The target was a Rab-GAP TBC domain-containing protein, or one domain of it: MLGLRSDQEVLGELVRTKAPAVGQLMDQYPGIWTLVVSRWFICLYIDILPIETVLRIWDCLFYEGSKVLFRVALTLIVHHQSEILRARSLPDVCECFKQITQGAFTLDCHTFMQKIFSEPGSLSRTTIEKLREKYRKQVEEESHQP

The starting binder was an antibody Fv: VH: QVQLQQSGPELVRPGASVKMSCKASGYTFTGYYIHWVKQRPGQALEWIGMILPLSGKPTLNQKFRGKATLNVDKSSNTAYMQLSSLTSEDSAVYYCARETLYDAYWGQGTTLTVSS VL: DIQMTQSPASLSASVGETVTITCRASENIDGELTWYQQKQGKSPQLLVYNANSLAEGVPSRFSGSGSGTQFSLKINSLQPEDFGGYFCQHYIHLRVTFGGGTKLEVK

Structure prediction before any mutation:
């Protein structure tokens, strides 16, 4: 799970850049990204998003690589910023992250797939790979500490 | 039932410090912010700040930086607020509150009197 | 920082009258507005959340409305227990702001 834990932390860093207010909110909750998005990355959005949308994401994954997983997560988060920012407790955050994966925004897979390339803005592979290496080293160090 | 029980009234001298408490019961303490609010007699509510017990991380209104310090003790489900360098302007009722999207629970208030 | 401007600051009315209290936000807050009642010597009590949803146990003579920057609390057919203080509140993004309050007094 080393690569998975590091990618969850990479998402957190990207959120601090792309949606700073959400980043600030989420920073109040230790371990929050693992708690709310682990299934998104573990399951490659299976049983998280509508099946037609998942299949389109997987097509992009084979062509564009794993960067698309971050685009999907960032699109969900950026699009629902105002709902996330209403959270006033840990249960509120958890419920909100469950709800933003459902409904009309994600059911229209053609429109949703267009939005994952526009709503997050620019997303550099170099930045992602630097962040992956940073957090991969931190996760490895934590796992080998007694 | 959700309850917030605050410590009793305080009478203190100018320049001193005071620490008041807010004991929570009836819910999972660590996952909800405890807010602190000031109300001088006949005046509006002022938000002092809040603290999440899970992290122990406070968020303060800029107006109260240097005046108020927020802490929690997770083992006793109690939030604390310390007010320092007291003046007559600090004489007020102080409330703690736990707020959700749908509900709000307030303590009974702690009356602070700063007398010269 | 978002400013909440509440009006009127004071209001005199008789039992049975209908009154309206307003709250204006300095910027768009969508529907993120809460109304509290505070009787003298007591802690605040939740009346309305999300601008227009009544809290549990609140009589139907209370209603909230508005969105964006303009919000109202309406009390139909005032009862003796309705006299007291009323506050609007906005909470988002680790920041809470209260309106200045309205004192509703018996005429």
């Amino acid at each position: 799970m080393l690569g998975l834990r590091s990618d969850q932390e990479v998402l957190g860093e990207l959120v601090r850049t792309k949606a700073p207010a959400v980043g600030q909110l989420m920073d109040q909750y230790p371990g929050i990204w693992t708690l709310v998005v682990s299934r998104w990355f573990i399951c490659l959005y299976i049983d998280i998003l509508p099946i037609e949308t998942v299949l389109r994401i997987w097509d992009c994954l084979f062509y564009e690589g794993s960067k698309v997983l971050f685009r999907v997560a960032l699109t969900l988060i950026v699009h629902h910023q105002s709902e996330i920012l209403r959270a006033r407790s840990l249960p509120d955050v958890c419920e909100c992250f469950k709800q933003i994966t459902q409904g009309a925004f994600t059911l229209d897979c053609h429109t949703f797939m267009q939005k994952i390339f526009s709503e997050p803005g620019s997303l550099s592979r170099t930045t992602i790979e630097k962040l992956r290496e940073k957090y991969r080293k931190q996760v490895e160090e934590e796992s080998h500490q007694p | 039932q959700v309850q917030l029980q605050q410590s009793g009234p305080e009478l203190v001298r100018p320049g001193a410090s005071v620490k008041m408490s807010c004991k929570a019961s009836g819910y999972t303490f660590t996952g909800y912010y405890i807010h602190w609010v000031k109300q001088r007699p006949g005046q509006a509510l002022e938000w002092i700040g809040m603290i999440l017990p899970l992290s122990g991380k406070p968020t303060l209104n800029q107006k109260f930086r240097g005046k108020a310090t927020l802490n929690v003790d997770k083992s006793s489900n109690t939030a604390y607020m310390q007010l320092s360098s007291l003046t007559s302007e600090d004489s007020a009722v102080y409330y703690c509150a736990r707020e959700t999207l749908y509900d709000a629970y307030w303590g009974q208030g702690t009356t602070l009197t700063v007398s010269s | 920082d978002i400013q909440m401007t509440q009006s009127p600051a004071s209001l005199s009315a008789s039992v049975g009258e209908t009154v309206t209290i307003t709250c204006r936000a300095s910027e768009n807050i969508d529907g993120e507005l809460t109304w509290y009642q505070q009787k003298q010597g007591k802690s605040p009590q939740l009346l309305v959340y999300n601008a227009n949803s009544l809290a549990e146990g609140v009589p139907s003579r209370f209603s909230g409305s508005g969105s964006g920057t303009q919000f109202s609390l309406k009390i139909n057919s005032l009862q003796p227990e309705d006299f007291g203080g009323y506050f609007c509140q906005h909470y988002i993004h680790l920041r809470v702001t209260f309106g200045g309050g309205t004192k509703l007094e018996v005429k």

The site joined two stretches of target helix and loop, Ala21 to Pro30 and Ser82 to Asp92. Its Arg86 and Arg88 offered positive charges, Leu85 and Pro91 nonpolar surface, and Gln24 and Gln28 hydrogen-bonding groups. Binder residues are marked HC (heavy chain) or LC (light chain), and unmarked residues are the target's. Numbering runs sequentially along each chain. All structures and outcomes were computed rather than measured, so every statement about binding is a prediction.

The first candidate combined HC p.Tyr32Gly, p.Glu99Phe and p.Leu101Ala. The tyrosine had rested on Ser89 and Pro91, the glutamate had formed a salt bridge with Arg88, and the leucine had touched Arg86, Arg88 and Asp92. The variant was predicted to bind far more weakly than its parent sequence and was discarded. No reliable pose emerged. Removing a charge pair and two packing side chains probably cost too much, though their effects could not be separated.

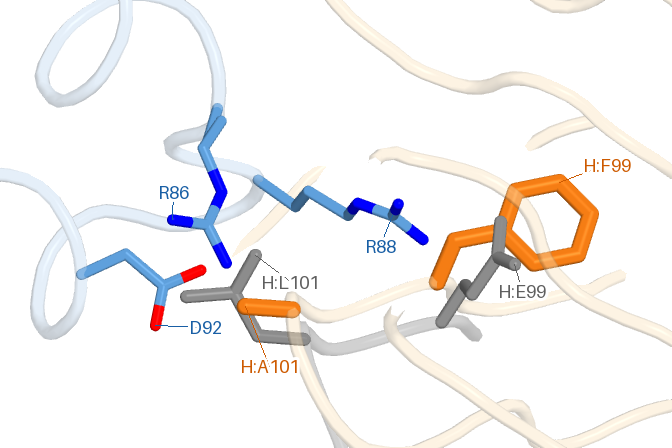
HC p.Leu101Ala and p.Glu99Phe are overlaid on the parent pose, with old side chains gray, new ones orange, and target Arg86, Arg88 and Asp92 blue. The close-ups each come from a single predicted structure, whose polar contacts are dashed; the description keeps to bonds found in a majority of the models.

LC p.Asn50Asp replaced a CDR-L2 amide that had hydrogen-bonded to Arg86. The prediction marked it as probably neutral, and the parent sequence was kept. The aspartate formed a salt bridge with the same arginine, a gain perhaps offset by the cost of stripping water from a charged group.

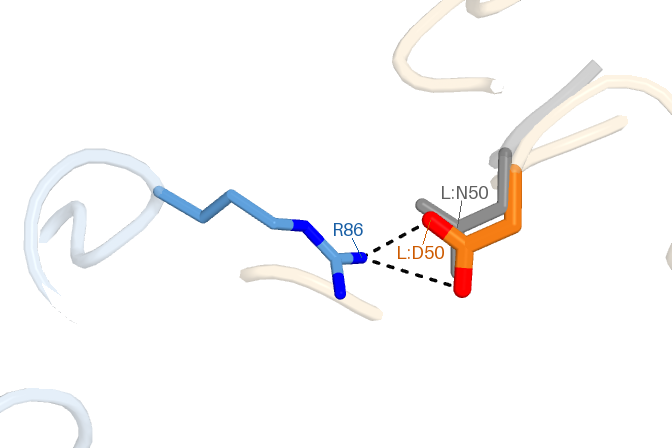
LC p.Asn50Asp is shown with target Arg86.

The next candidate carried HC p.Tyr32Arg, HC p.Leu54Pro and LC p.Ile92Glu. The tyrosine had contacted Ser89 and Pro91, the leucine Pro30, and the isoleucine Leu85. In a word, the forecast was worse, and by a wide margin. The candidate could not be placed with confidence and was dropped. Charges beside nonpolar surfaces, or a proline constraining CDR-H2, may have been responsible.

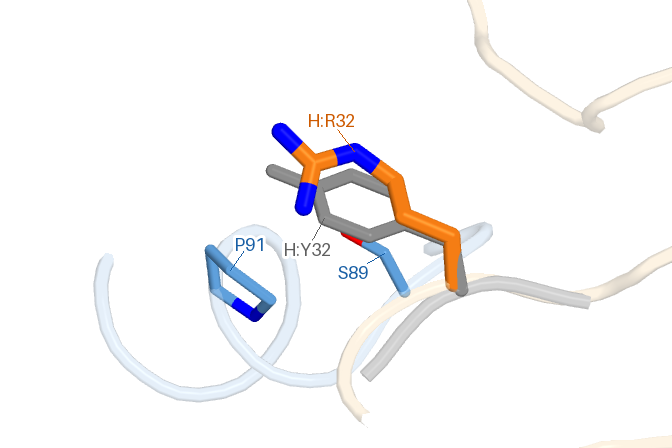
HC p.Tyr32Arg is overlaid on the parent pose near target Ser89 and Pro91.

HC p.Thr100Gly removed the side chain of a CDR-H3 residue whose backbone had hydrogen-bonded to Arg88. Stronger binding was predicted, and this candidate became the parent sequence. The glycine only grazed Arg88 and Asp92, while packing was lost between HC Tyr33 and Gln28 and between HC Leu101 and Arg88. These contacts did not explain the gain; glycine may have let the loop relax.

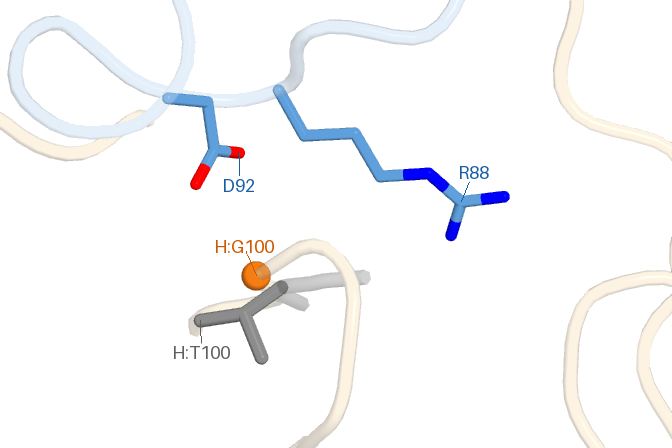
HC p.Thr100Gly is shown with target Arg88 and Asp92.

HC p.Gly100Trp then exchanged that glycine, with its faint contacts to Arg88 and Asp92, for the largest side chain. The result was rated a probably much poorer binder, so glycine stayed. No dependable pose was found, suggesting that the loop had no room for an indole ring.

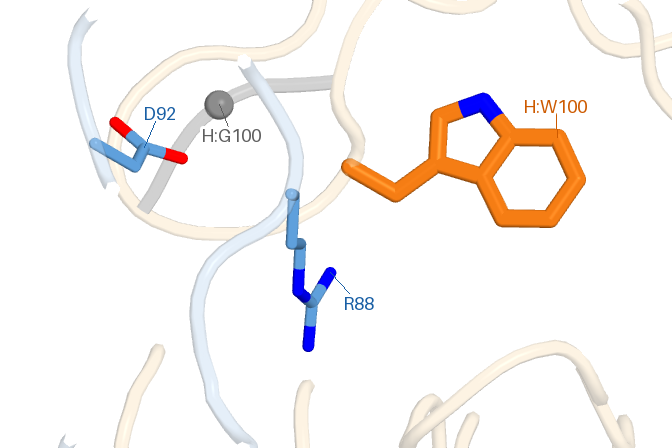
HC p.Gly100Trp is overlaid on the parent pose near target Arg88 and Asp92.

HC p.Gly31Ser altered a CDR-H1 residue that had shared a backbone hydrogen bond with Leu90. The computed effect was, in short, neutral, and the swap was not retained. Serine preserved that bond and added packing against Pro91, apparently too little to matter.

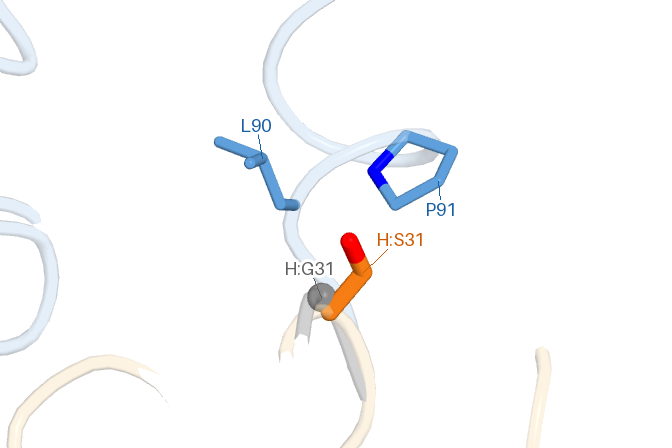
HC p.Gly31Ser is shown with target Leu90 and Pro91.

Another candidate combined HC p.Tyr33Asp, p.Leu52Met and p.Lys57Arg. The tyrosine had brushed Gln28, Tyr29 and Arg88, while in CDR-H2 the leucine had lain against Tyr29 and the lysine against Gln28. Binding was expected to be far weaker, and the parent sequence stood. Without a trustworthy pose, loss of the aromatic ring was only one possible cause.

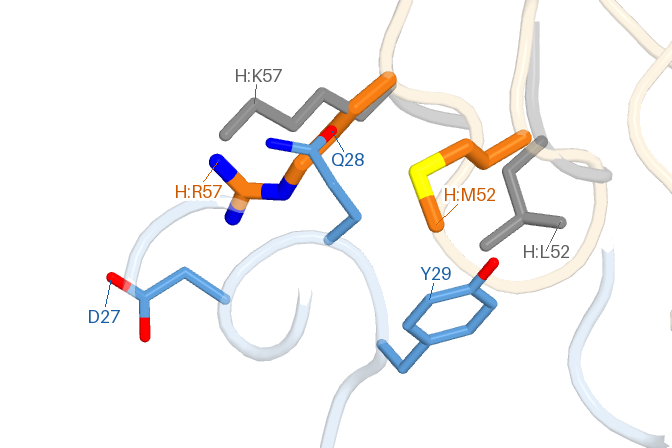
HC p.Leu52Met and p.Lys57Arg are overlaid on the parent pose near target Asp27, Gln28 and Tyr29.

HC p.Tyr33Trp and p.Leu52Thr revisited two of those positions near Tyr29, together with LC p.Tyr91Asn, where a CDR-L3 ring had leaned on Arg88. This candidate was classed as a likely far worse binder and set aside. Its placement was uncertain. Reduced packing on Tyr29 and Arg88, or crowding by the tryptophan, could have contributed.

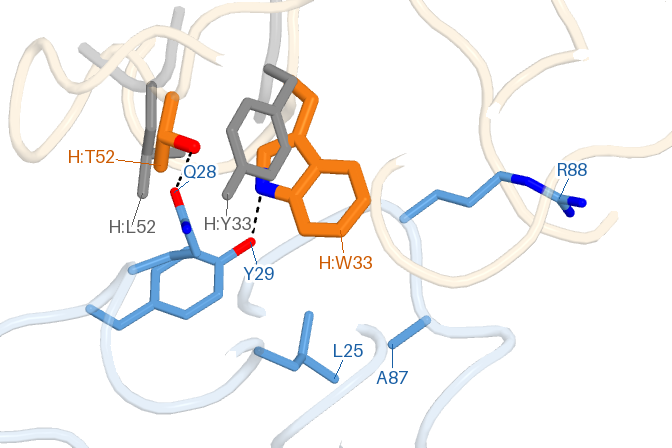
HC p.Tyr33Trp and p.Leu52Thr are shown with target Leu25, Gln28, Tyr29, Ala87 and Arg88.

LC p.Leu94Arg replaced a CDR-L3 leucine that had contacted Gln28 in the parent sequence. One word, neutral, summed up the prediction, and leucine remained. The arginine lay against Gln24 instead, HC Leu52 reached Gln28, and Arg88 gained a backbone hydrogen bond from HC Gly100 and packing from HC Leu101. The interface seemed to rearrange without net benefit.

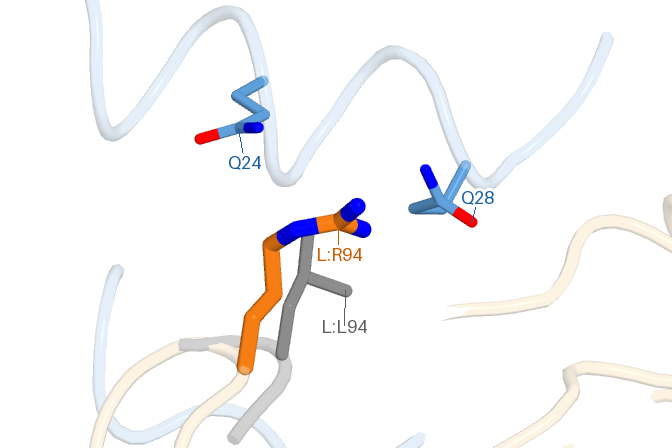
LC p.Leu94Arg is shown with target Gln24 and Gln28.

LC p.Thr34Gly removed a CDR-L1 side chain that had scarcely reached Arg88. The variant was predicted to bind more weakly and was not kept. Glycine made no persistent target contact, although LC Gln89 gained a hydrogen bond to Arg88. The contacts left the decline unexplained; the threonine may have supported neighboring residues.

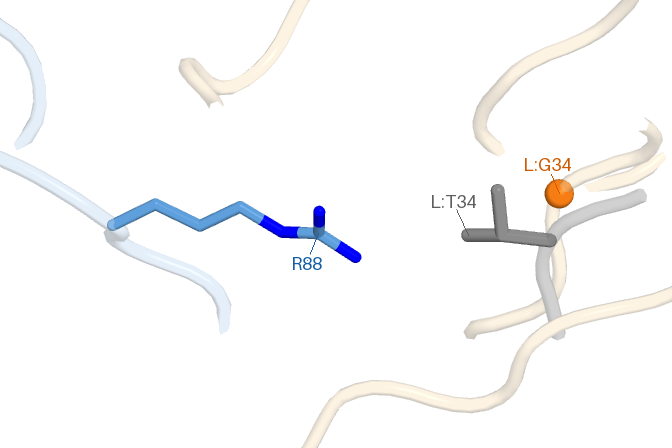
LC p.Thr34Gly is shown with target Arg88.

HC p.Gly31Trp, HC p.Leu101Arg and LC p.Glu32Asp came together. The glycine had bonded to the Leu90 backbone, the leucine had touched Arg86 and Asp92, and the glutamate had packed and paired with Arg86. The prediction indicated a probably better binder, and all three swaps entered the parent sequence. Tryptophan kept the backbone bond while covering Leu90 and Pro91, aspartate maintained the Arg86 packing and salt bridge, and arginine only skimmed Glu83, Arg86 and Asp92. Added nonpolar burial was a plausible reason, but no swap was tested alone.

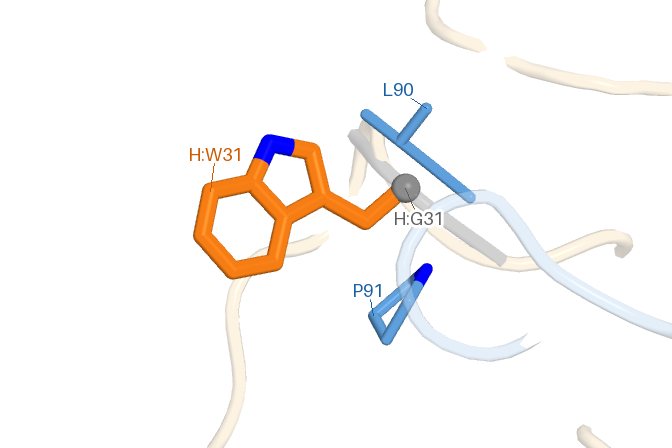
HC p.Gly31Trp is shown with target Leu90 and Pro91.

LC p.Ile92Tyr changed a CDR-L3 residue that had sat against Leu85 and Arg86. Put in a word, modeled binding was better, and the swap was carried forward. Tyrosine retained both contacts and extended to Ser82, so its broad ring probably covered more of the helix.

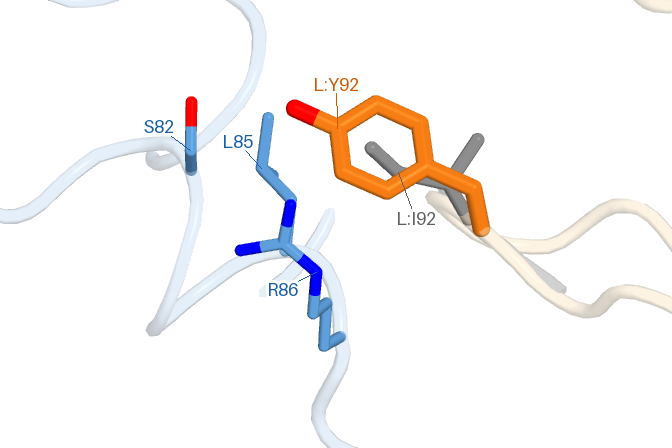
LC p.Ile92Tyr is shown with target Ser82, Leu85 and Arg86.

LC p.Tyr92Met substituted a flexible chain for the ring lying on Ser82, Leu85 and Arg86. The variant was expected to show weaker binding, so tyrosine was retained. Methionine touched the same residues, but LC His93 lost its hydrogen bond to Gln24, and HC Tyr33 traded a hydrogen bond to Gln28 for packing. The rigid ring may have helped align the surrounding interface.

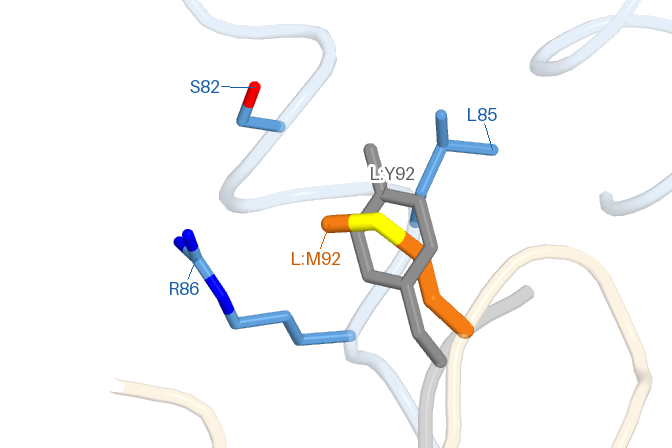
LC p.Tyr92Met is shown with target Ser82, Leu85 and Arg86.

LC p.His93Phe replaced a histidine that had nestled against Ala21 and Leu85, hydrogen-bonded to Gln24, and shared a backbone bond with Leu85. It was judged likely to bind far worse and was rejected. Phenylalanine kept the packing but neither bond, and the pose shifted. A salt bridge from HC Arg101 to Glu83 also disappeared, as did the contact of LC Leu94 with Gln24. The polar imidazole had presumably helped hold CDR-L3 in register.

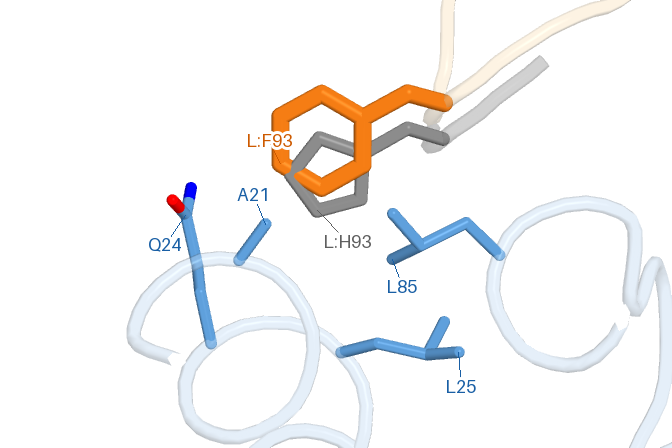
LC p.His93Phe is shown with target Ala21, Gln24, Leu25 and Leu85.

The best design overall carried HC p.Gly31Trp, p.Thr100Gly and p.Leu101Arg with LC p.Glu32Asp and p.Ile92Tyr, and was predicted to bind far better than the starting Fv, through a confidently modeled interface: VH: QVQLQQSGPELVRPGASVKMSCKASGYTFTWYYIHWVKQRPGQALEWIGMILPLSGKPTLNQKFRGKATLNVDKSSNTAYMQLSSLTSEDSAVYYCAREGRYDAYWGQGTTLTVSS VL: DIQMTQSPASLSASVGETVTITCRASENIDGDLTWYQQKQGKSPQLLVYNANSLAEGVPSRFSGSGSGTQFSLKINSLQPEDFGGYFCQHYYHLRVTFGGGTKLEVK

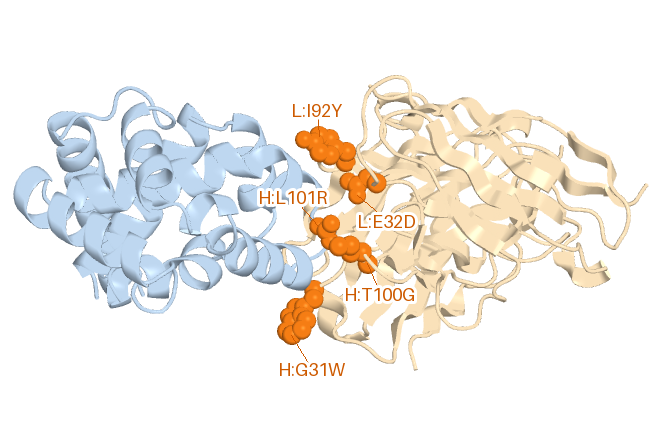
The final complex is shown with the target pale blue, the binder pale orange, and side chains that differ from the start as orange spheres.

The predictions favored a binder that met the target's arginines with acids and aromatic rings. Arg88 paired with HC Glu99 and lay against HC Tyr33 and LC Tyr91, while Arg86 paired with LC Asp30 and LC Asp32. Large rings suited HC position 31, over Leu90 and Pro91, and LC position 92, along Ser82, Leu85 and Arg86, though only the latter was tested alone. The predictions also favored glycine at HC position 100 and a hydrogen-bonding histidine at LC position 93. HC Tyr32, Leu52 and Leu54 supplied further packing, and HC Arg101 paired with Glu83.

The swaps to avoid were tryptophan at HC position 100, glycine at LC position 34, methionine in place of LC Tyr92, and phenylalanine at LC position 93. Every combination that replaced HC Tyr32 or HC Tyr33 along with other contact residues was also predicted to weaken binding greatly.